Mutations in a nanobody modelled against PqqD

The binder, a nanobody, covered a surface of strands and adjoining helices on coenzyme PQQ synthesis protein D (PqqD) from Actinomycetes. All structures and changes in binding described here were predicted, and none was measured.

Target sequence: MVTFAARVILTETEHGTVLLDERTGRYWITNDTATTVLRSFAEGGTVLDAASALCESNPGLDMNDAERDVTALLDQLRHGGLVLS

Starting binder sequence: QVQLVEYGGGSVQAGGYLRLSCVASGSIVERYTMGWYRQAPGKERELVASILRDGIIIYADSVKGRFTISRDNAKNTVYLQMNSLKPEDTAVYYCAAIDPDYGDIDYWGQGTQVTVSS

Predicted structure:
Amino acid sequence: MVTFAARVILTETEHGTVLLDERTGRYWITNDTATTVLRSFAEGGTVLDAASALCESNPGLDMNDAERDVTALLDQLRHGGLVLS
Amino acid sequence: QVQLVEYGGGSVQAGGYLRLSCVASGSIVERYTMGWYRQAPGKERELVASILRDGIIIYADSVKGRFTISRDNAKNTVYLQMNSLKPEDTAVYYCAAIDPDYGDIDYWGQGTQVTVSS
């Protein structure tokens, strides 16, 4: 299960999702494809759920490739301290 | 083994433009998460922009609207277009790749200096 740090606020925009760290005021801007993944996590989804959502919105995307991309996004968020464990 | 080589650094005046290129060994840009990081003197290395295989893109707030990451899989190259440069953008810029088969393993280039004078 993916758990965001409590200080992180996700805001969907017409161009993607913004991740705000309320403690530092720093933020990161992501695109529409990232919104698909981040929305799934915010709703309690797993890596597999997020990867399935990517495949549904991108016909022809292989499930194994989608899982790798979701995992890569999580790794970047963990390095930034935005996701716990 | 992944090898990354950065090109395009240099000195420009504030308001100027630079385009960085990162040429990777083999056909790995298509298969890896690619990113640009930078490190100013006395500061920690920070994410500037990244692009994942499926088109997920992330930008740091400090470069919002000014920098654009892109890639050309046929040339195995990742680009960073840097517009409206500010003195605060002065740093060594590093290309990075995360090998999806090895998890959190980061591959780094040697870095290219970008200097923006006021």

Numbering was sequential along each chain and followed no antibody scheme. All mutations were in the binder, and each mutant was built on and compared with the running best, initially the starting design.

The first mutant combined p.Ser50Asp in CDR2 with p.Ile98Asp and p.Asp101Ala in CDR3. Ser50 had hydrogen-bonded to target Gln76, Ile98 had grazed it, and Asp101 had formed a salt bridge with target Arg68. When assessed, the binder was predicted to underperform the running best. Asp50 kept the hydrogen bond, but Ala101 merely packed against target Arg68, Asp98 lay near target Asp75, and binder Asp61 lost its salt bridge to target Arg26. The poorer charge pairing was a plausible cause.

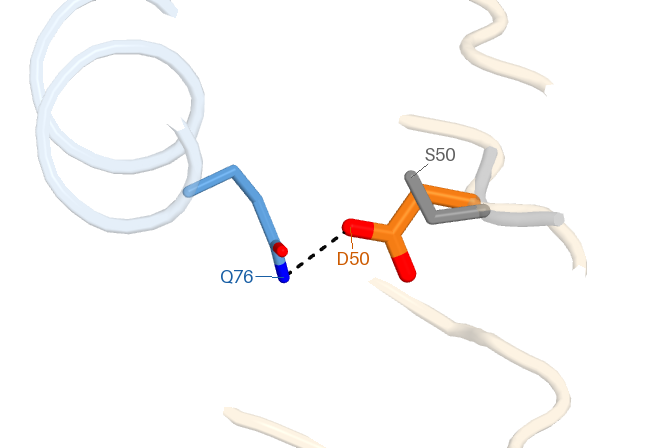
Binder p.Ser50Asp beside target Gln76, with the old side chain gray, the new one orange and target residues blue. The close-ups each come from a single predicted structure, whose polar contacts are dashed; the text follows the consensus of the predictions, so the two can differ.

Next came p.Ile56Asn and p.Tyr59Lys in CDR2, with p.Gly103Asn in CDR3. Ile56 had packed against target Thr33, Ala34 and Leu73, Tyr59 had packed against and paired backbones with target Ile29, and Gly103 had brushed target Asp75. Predicted affinity was severely compromised. No reliable pose emerged, possibly because polar side chains suited these hydrophobic contacts poorly.

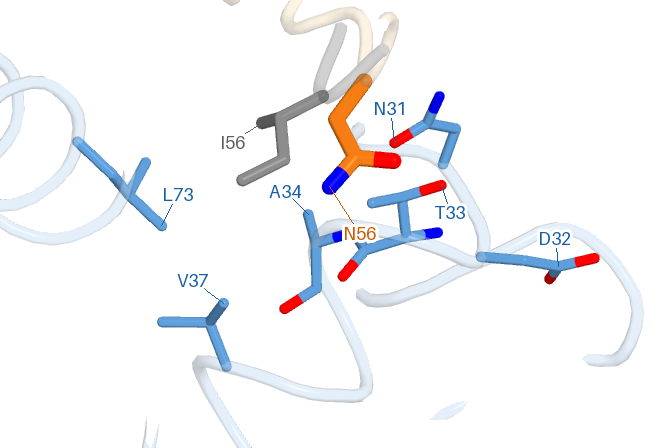
Binder p.Ile56Asn, laid onto the earlier pose, near target Thr33, Ala34 and Leu73.

The set p.Ser50Asn, p.Ile58Glu and p.Tyr59His altered the partners of target Gln76 and Ile29, along with Ile58, which had rested on target Trp28, Thr30, Leu73 and Gln76. With these introduced, predicted affinity fell sharply. The complex could not be modelled confidently. Burying a carboxylate at position 58 may have been costly, although that change was not isolated.

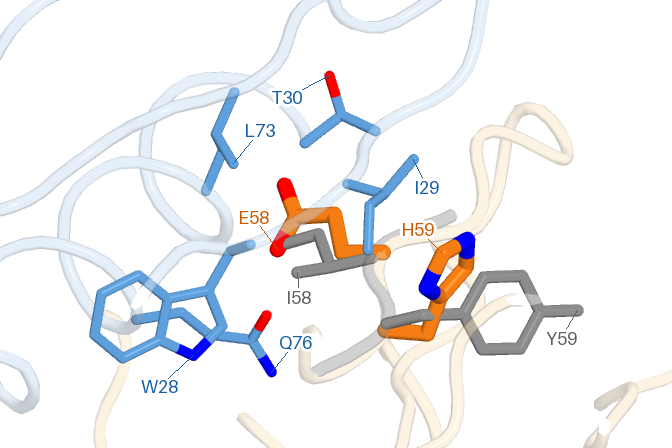
Binder p.Ile58Glu and p.Tyr59His, laid onto the earlier pose, near target Trp28, Ile29 and Leu73.

The single mutation p.Gly55Ser changed a CDR2 residue whose backbone had hydrogen-bonded to target Asn31. In predicted standing, the mutant fell below the running best. Its placement was uncertain; the loop may have needed a backbone geometry that glycine adopts most easily.

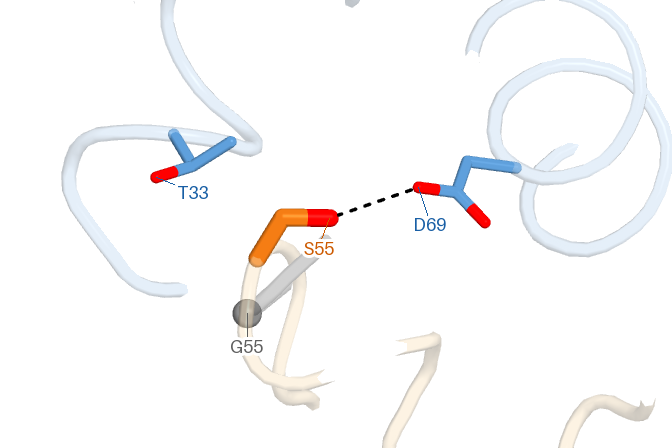
Binder p.Gly55Ser near target Thr33 and Asp69.

In the mutant bearing p.Tyr59Phe, p.Ile98Phe and p.Asp104Glu, the original residues had respectively lain against target Ile29, skimmed target Gln76 and sat near the like-charged target Asp75. Relative to the running best, the set seemed to strongly disfavor modelled complex formation. Without a trustworthy pose, the cause remained unassigned.

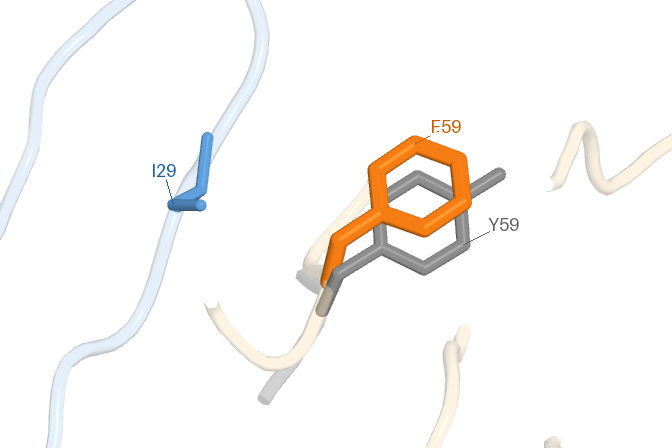
Binder p.Tyr59Phe beside target Ile29.

In CDR1, p.Thr33Ile replaced a threonine in marginal contact with target Ala72 and Gln76. The binder was predicted to underperform the running best by a wide margin. No dependable pose was obtained, and such slight original contacts did not explain the loss.

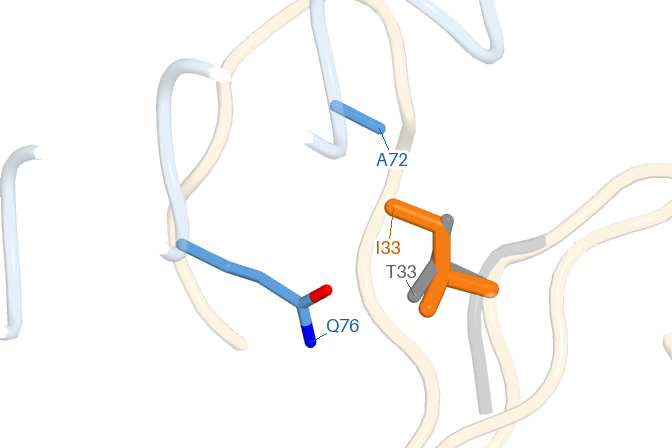
Binder p.Thr33Ile near target Ala72 and Gln76.

The CDR3 mutation p.Asp104Tyr removed a negative charge near target Asp75. Computed affinity was heavily compromised. The binder found no convincing position, so any relief of repulsion was perhaps outweighed by the ring's effect on the loop.

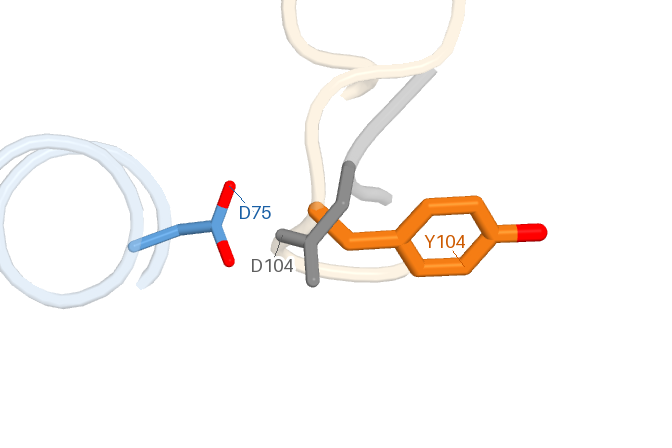
Binder p.Asp104Tyr near target Asp75.

In CDR2, p.Ile57Pro replaced a residue that had packed against target Asn31 and hydrogen-bonded to it through the backbone. With proline introduced, predicted affinity dropped steeply. No pose was credible. Proline lacks an amide hydrogen and constrains the backbone, which probably disrupted this pairing.

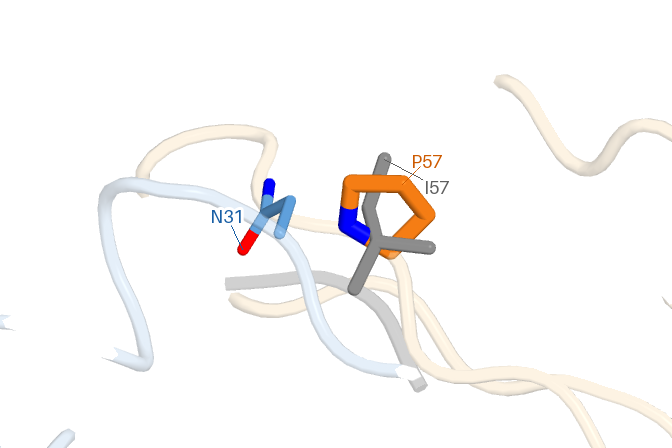
Binder p.Ile57Pro, laid onto the earlier pose, beside target Asn31.

Also in CDR2, p.Asp54Gly removed a side chain that had packed against target Leu61 and the like-charged Asp69. In predicted standing, the mutant surpassed the running best and replaced it. Gly54 gave up the packing but kept a backbone hydrogen bond to target Asp69, suggesting that the gain came from separating two carboxylates.

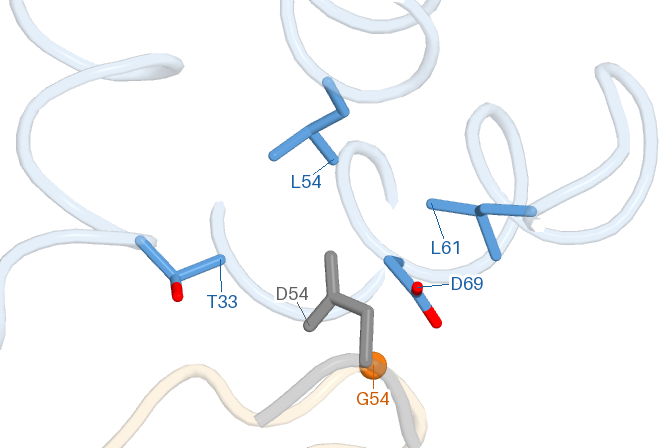
Binder p.Asp54Gly near target Leu54, Leu61 and Asp69.

Three consecutive CDR2 residues then underwent p.Ile56Val, p.Ile57Val and p.Ile58Leu. Ile56 had contacted target Thr33, Ala34 and Leu73, Ile57 target Asn31, and Ile58 target Trp28, Thr30 and Gln76. Relative to the running best, the set appeared to greatly disfavor predicted complex formation. Val56 kept its partners and Leu58 packed against target Thr30 and Leu73, but Val57 lost the hydrogen bonds to target Asn31, and binder Arg53 its salt bridge to target Asp69. Even conservative changes may thus have disturbed the backbone pairing.

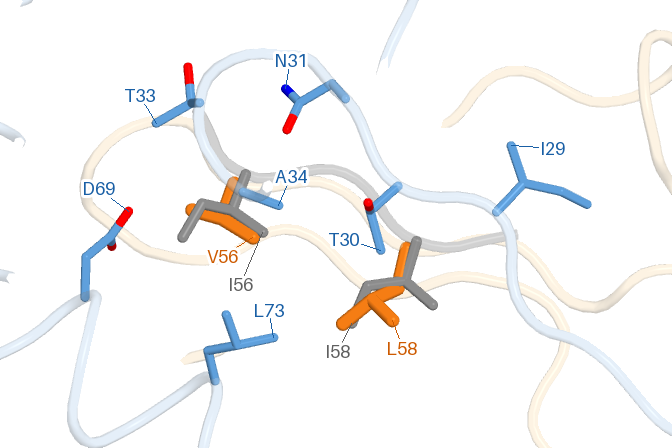
Binder p.Ile56Val and p.Ile58Leu near target Thr30, Thr33, Ala34 and Leu73.

Another mutant carried p.Gly54Thr, p.Ile56Phe and p.Asp101Thr. Gly54 had hydrogen-bonded to target Asp69, Ile56 had lain against target Thr33, Ala34 and Leu73, and Asp101 by then only grazed target Arg68. The binder was expected to perform far below the running best. Its pose was unresolved; crowding by the ring at position 56 was one possible cause.

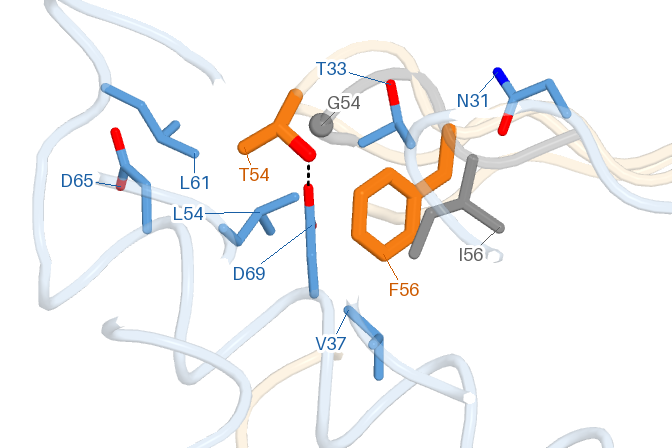
Binder p.Ile56Phe and p.Gly54Thr near target Thr33, Val37, Leu54 and Asp69.

The CDR2 mutations p.Leu52Tyr and p.Ile58Leu were joined by p.Pro100Ala in CDR3. Leu52 had packed against target Ala72 and Leu73, Ile58 against target Trp28, Thr30 and Gln76, and Pro100 had lightly touched target Arg68, Thr71 and Asp75. Predicted affinity was improved, and all three were carried forward. Tyr52 retained the leucine's contacts, reached target Asp69 and hydrogen-bonded to target Gln76. Leu58 met target Thr30 and Leu73, and Ala100 met target Arg68 and Ala72. Fuller coverage of the helix probably helped, though no single mutation could be credited.

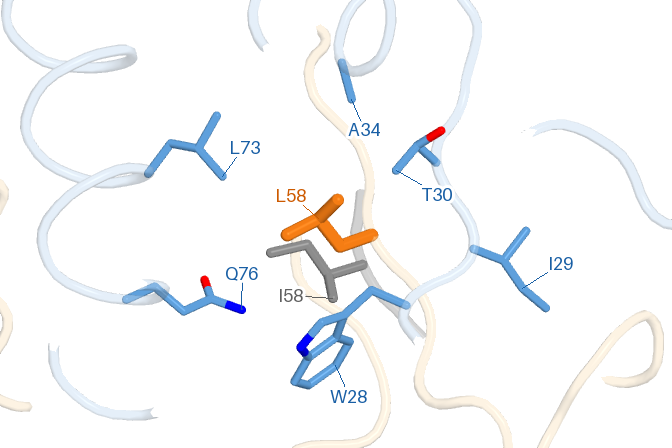
Binder p.Ile58Leu near target Trp28, Thr30 and Leu73.

The following set was p.Gly55Val, p.Ile56Val and p.Tyr59His. The backbones of Gly55 and Tyr59 had bonded to target Asn31 and Ile29, respectively, and Ile56 had packed against target Thr33, Ala34, Val37 and Leu54. With these introduced, computed affinity fell greatly. No reliable complex formed in the model, consistent with the earlier intolerance of a side chain at position 55.

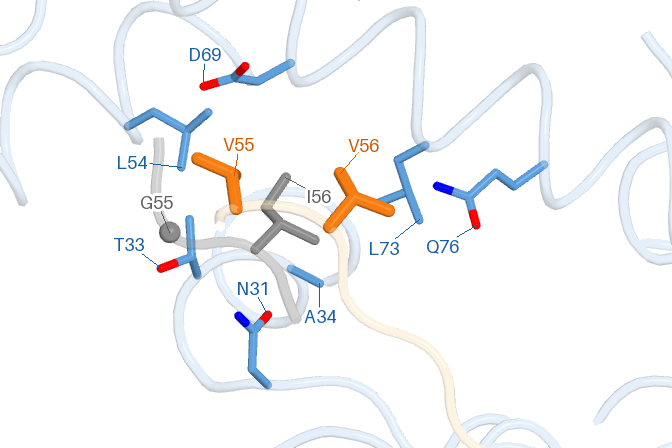
Binder p.Ile56Val and p.Gly55Val near target Asn31, Thr33 and Ala34.

In CDR3, p.Asp101Ser changed a residue now only just in reach of target Asp75. In predicted standing, the mutant roughly matched the running best and was not retained. Ser101 made no persistent contact, suggesting that the position mattered little in this background.

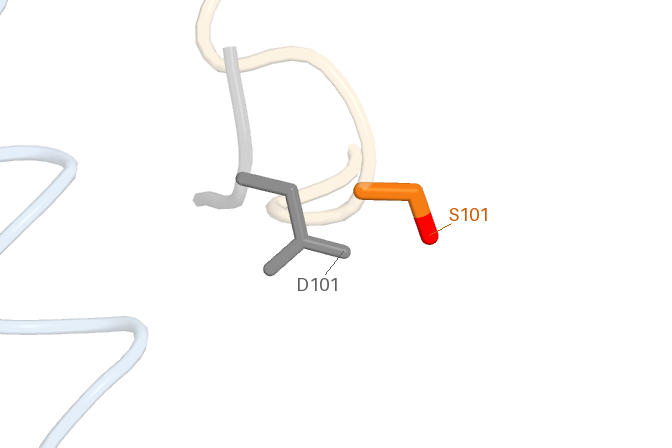
Binder p.Asp101Ser, with the old binder laid onto the new pose and no target residue close enough to be drawn.

The mutation p.Tyr52Asn removed the ring that had spanned target Asp69, Ala72 and Leu73 and hydrogen-bonded to target Gln76. Relative to the running best, it seemed to strongly disfavor modelled complex formation. Asn52 reached only target Asp69, packing against it and bonding to its backbone. The short amide apparently could not cover the helix as tyrosine had.

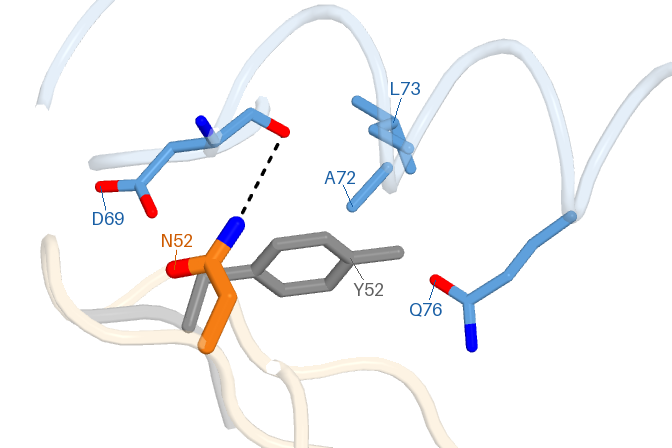
Binder p.Tyr52Asn near target Asp69, Ala72, Leu73 and Gln76.

On its own, p.Gly54Thr replaced a glycine whose backbone had hydrogen-bonded to target Asn58 and Asp69. The binder was predicted to perform like the running best, which stayed unchanged. Thr54 packed against target Leu54, Leu61 and Asp69 and added a side-chain hydrogen bond to the last. Lost contacts, including the bond to target Asn58 and that of binder Leu58 with target Leu73, may have offset these gains.

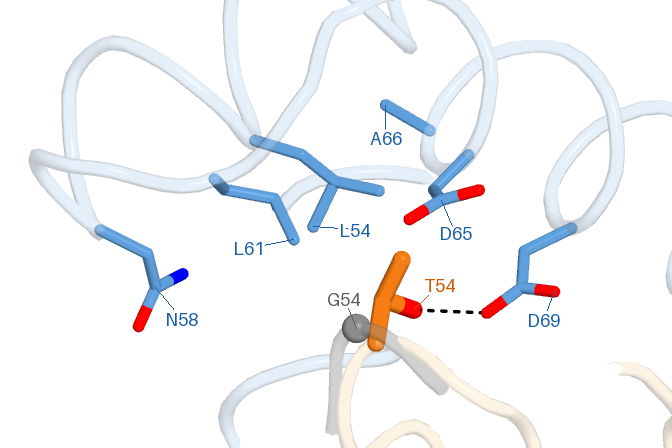
Binder p.Gly54Thr near target Leu54, Leu61 and Asp69.

The CDR1 mutation p.Thr33Ile was then made in the current background, where the threonine just brushed target Ala72. Predicted affinity was improved, making this the running best. Ile33 only skimmed target Asp69 and Ala72, but binder Arg53 gained a salt bridge to target Asp69 and a hydrogen bond to the backbone of target Asp65. The benefit was probably indirect and, given the earlier result, dependent on intervening changes such as Tyr52 or Gly54.

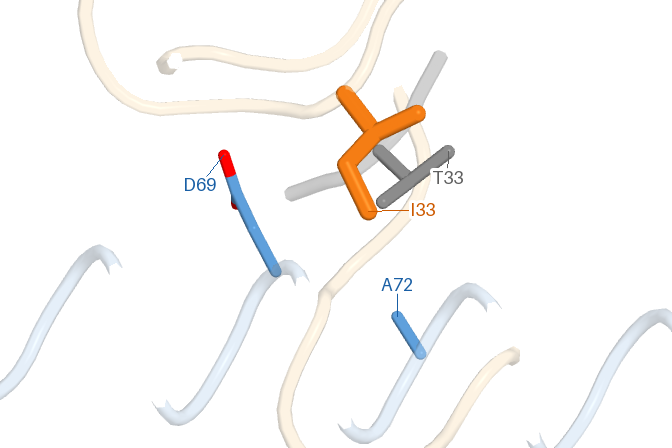
Binder p.Thr33Ile near target Asp69 and Ala72.

A further mutant combined p.Arg31Asp in CDR1, p.Gly54Thr in CDR2 and p.Ile98Arg in CDR3. Neither Arg31 nor Ile98 had held a lasting contact, while Gly54 had bonded to target Asp69. With these introduced, predicted affinity rose, and all three were kept. Asp31 approached target Arg68, Arg98 hydrogen-bonded to target Gln76, and Thr54 nestled among target Leu54, Leu61, Asp65, Ala66 and Asp69. Binder Tyr102 also gained a backbone hydrogen bond to target Asp75. Since threonine alone had been neutral earlier, the charge changes may have contributed.

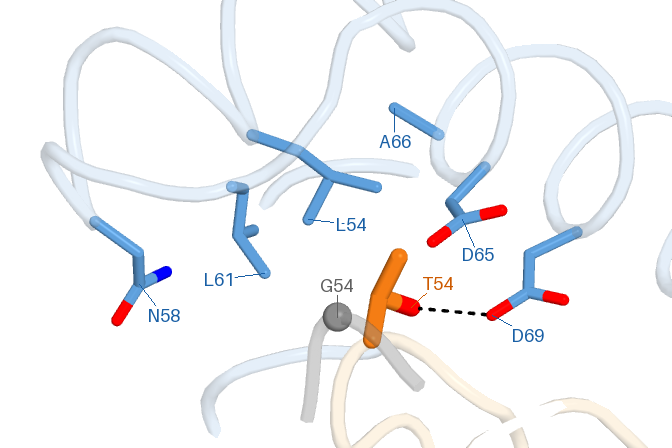
Binder p.Gly54Thr near target Leu54, Leu61, Asp65, Ala66 and Asp69.

The set p.Ile57Leu, p.Leu58Tyr and p.Tyr102Ala again spanned CDR2 and CDR3. Ile57 had paired with target Asn31, Leu58 had packed against target Trp28, Thr30 and Leu73, and Tyr102 had bonded to target Asp75 while resting on target Gln76 and His79. In predicted standing, the mutant fell far below the running best. Leu57 preserved the pairing, and Tyr58 added a hydrogen bond to target Trp28 and packing against target Gln76 and Leu77. However, Ala102 disengaged and binder Arg98 lost its bond to target Gln76, so a weakened CDR3 or crowding at position 58 may have been responsible.

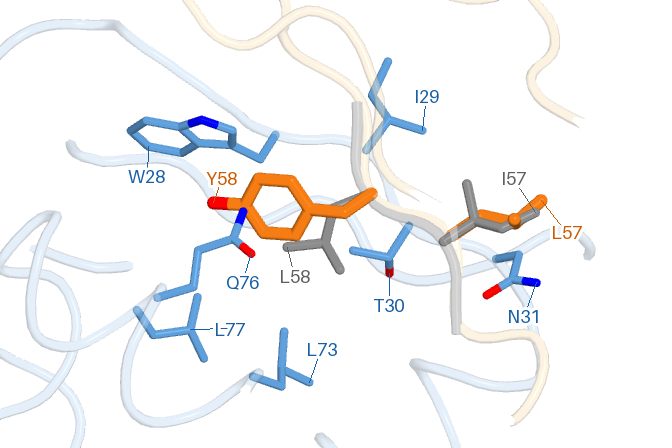
Binder p.Leu58Tyr and p.Ile57Leu near target Trp28, Asn31, Leu73 and Gln76.

The best design overall therefore carried p.Arg31Asp, p.Thr33Ile, p.Leu52Tyr, p.Asp54Thr, p.Ile58Leu, p.Ile98Arg and p.Pro100Ala. It was predicted to bind far better than the starting design, with a confidently modelled interface.

Final binder sequence: QVQLVEYGGGSVQAGGYLRLSCVASGSIVEDYIMGWYRQAPGKERELVASIYRTGIILYADSVKGRFTISRDNAKNTVYLQMNSLKPEDTAVYYCAARDADYGDIDYWGQGTQVTVSS

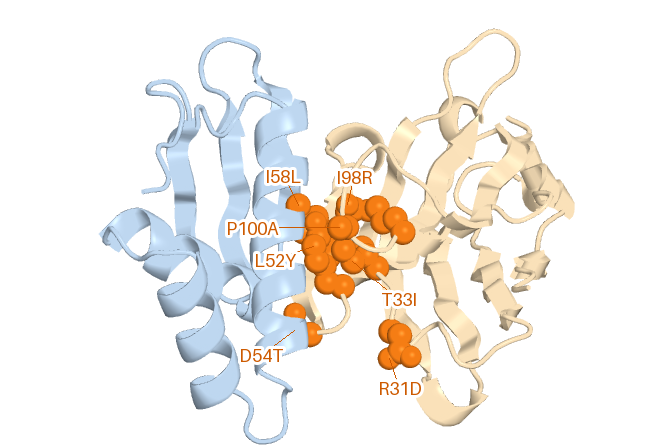
The whole final complex, with the target pale blue, the binder pale orange and side chains differing from the start as orange spheres.

The predictions favored a binder whose Ile57, Tyr59 and Asp61 paired backbones with target Asn31, Ile29 and Tyr27, with Asp61 also bridging to target Arg26. Around this pairing they favored glycine at binder position 55 and medium-sized aliphatic side chains at 56 and 58. Along the target helix, the preferred binder had tyrosine at 52 over target Ala72 and Leu73, and Arg53 with a small, uncharged residue at 54 beside target Asp69. Its Arg98 and Tyr102 engaged target Gln76, and its Asp99 met target Arg68.

The predictions disfavored a carboxylate at binder position 54, proline at 57, a side chain at 55 and a short polar residue at 52. Polar or aromatic replacements at 56 and 58, and any replacement of Tyr59, also fared badly, though only in combined mutants. Isoleucine at binder position 33 was favored only after other positions had changed, showing that a mutation's predicted value depended on its background.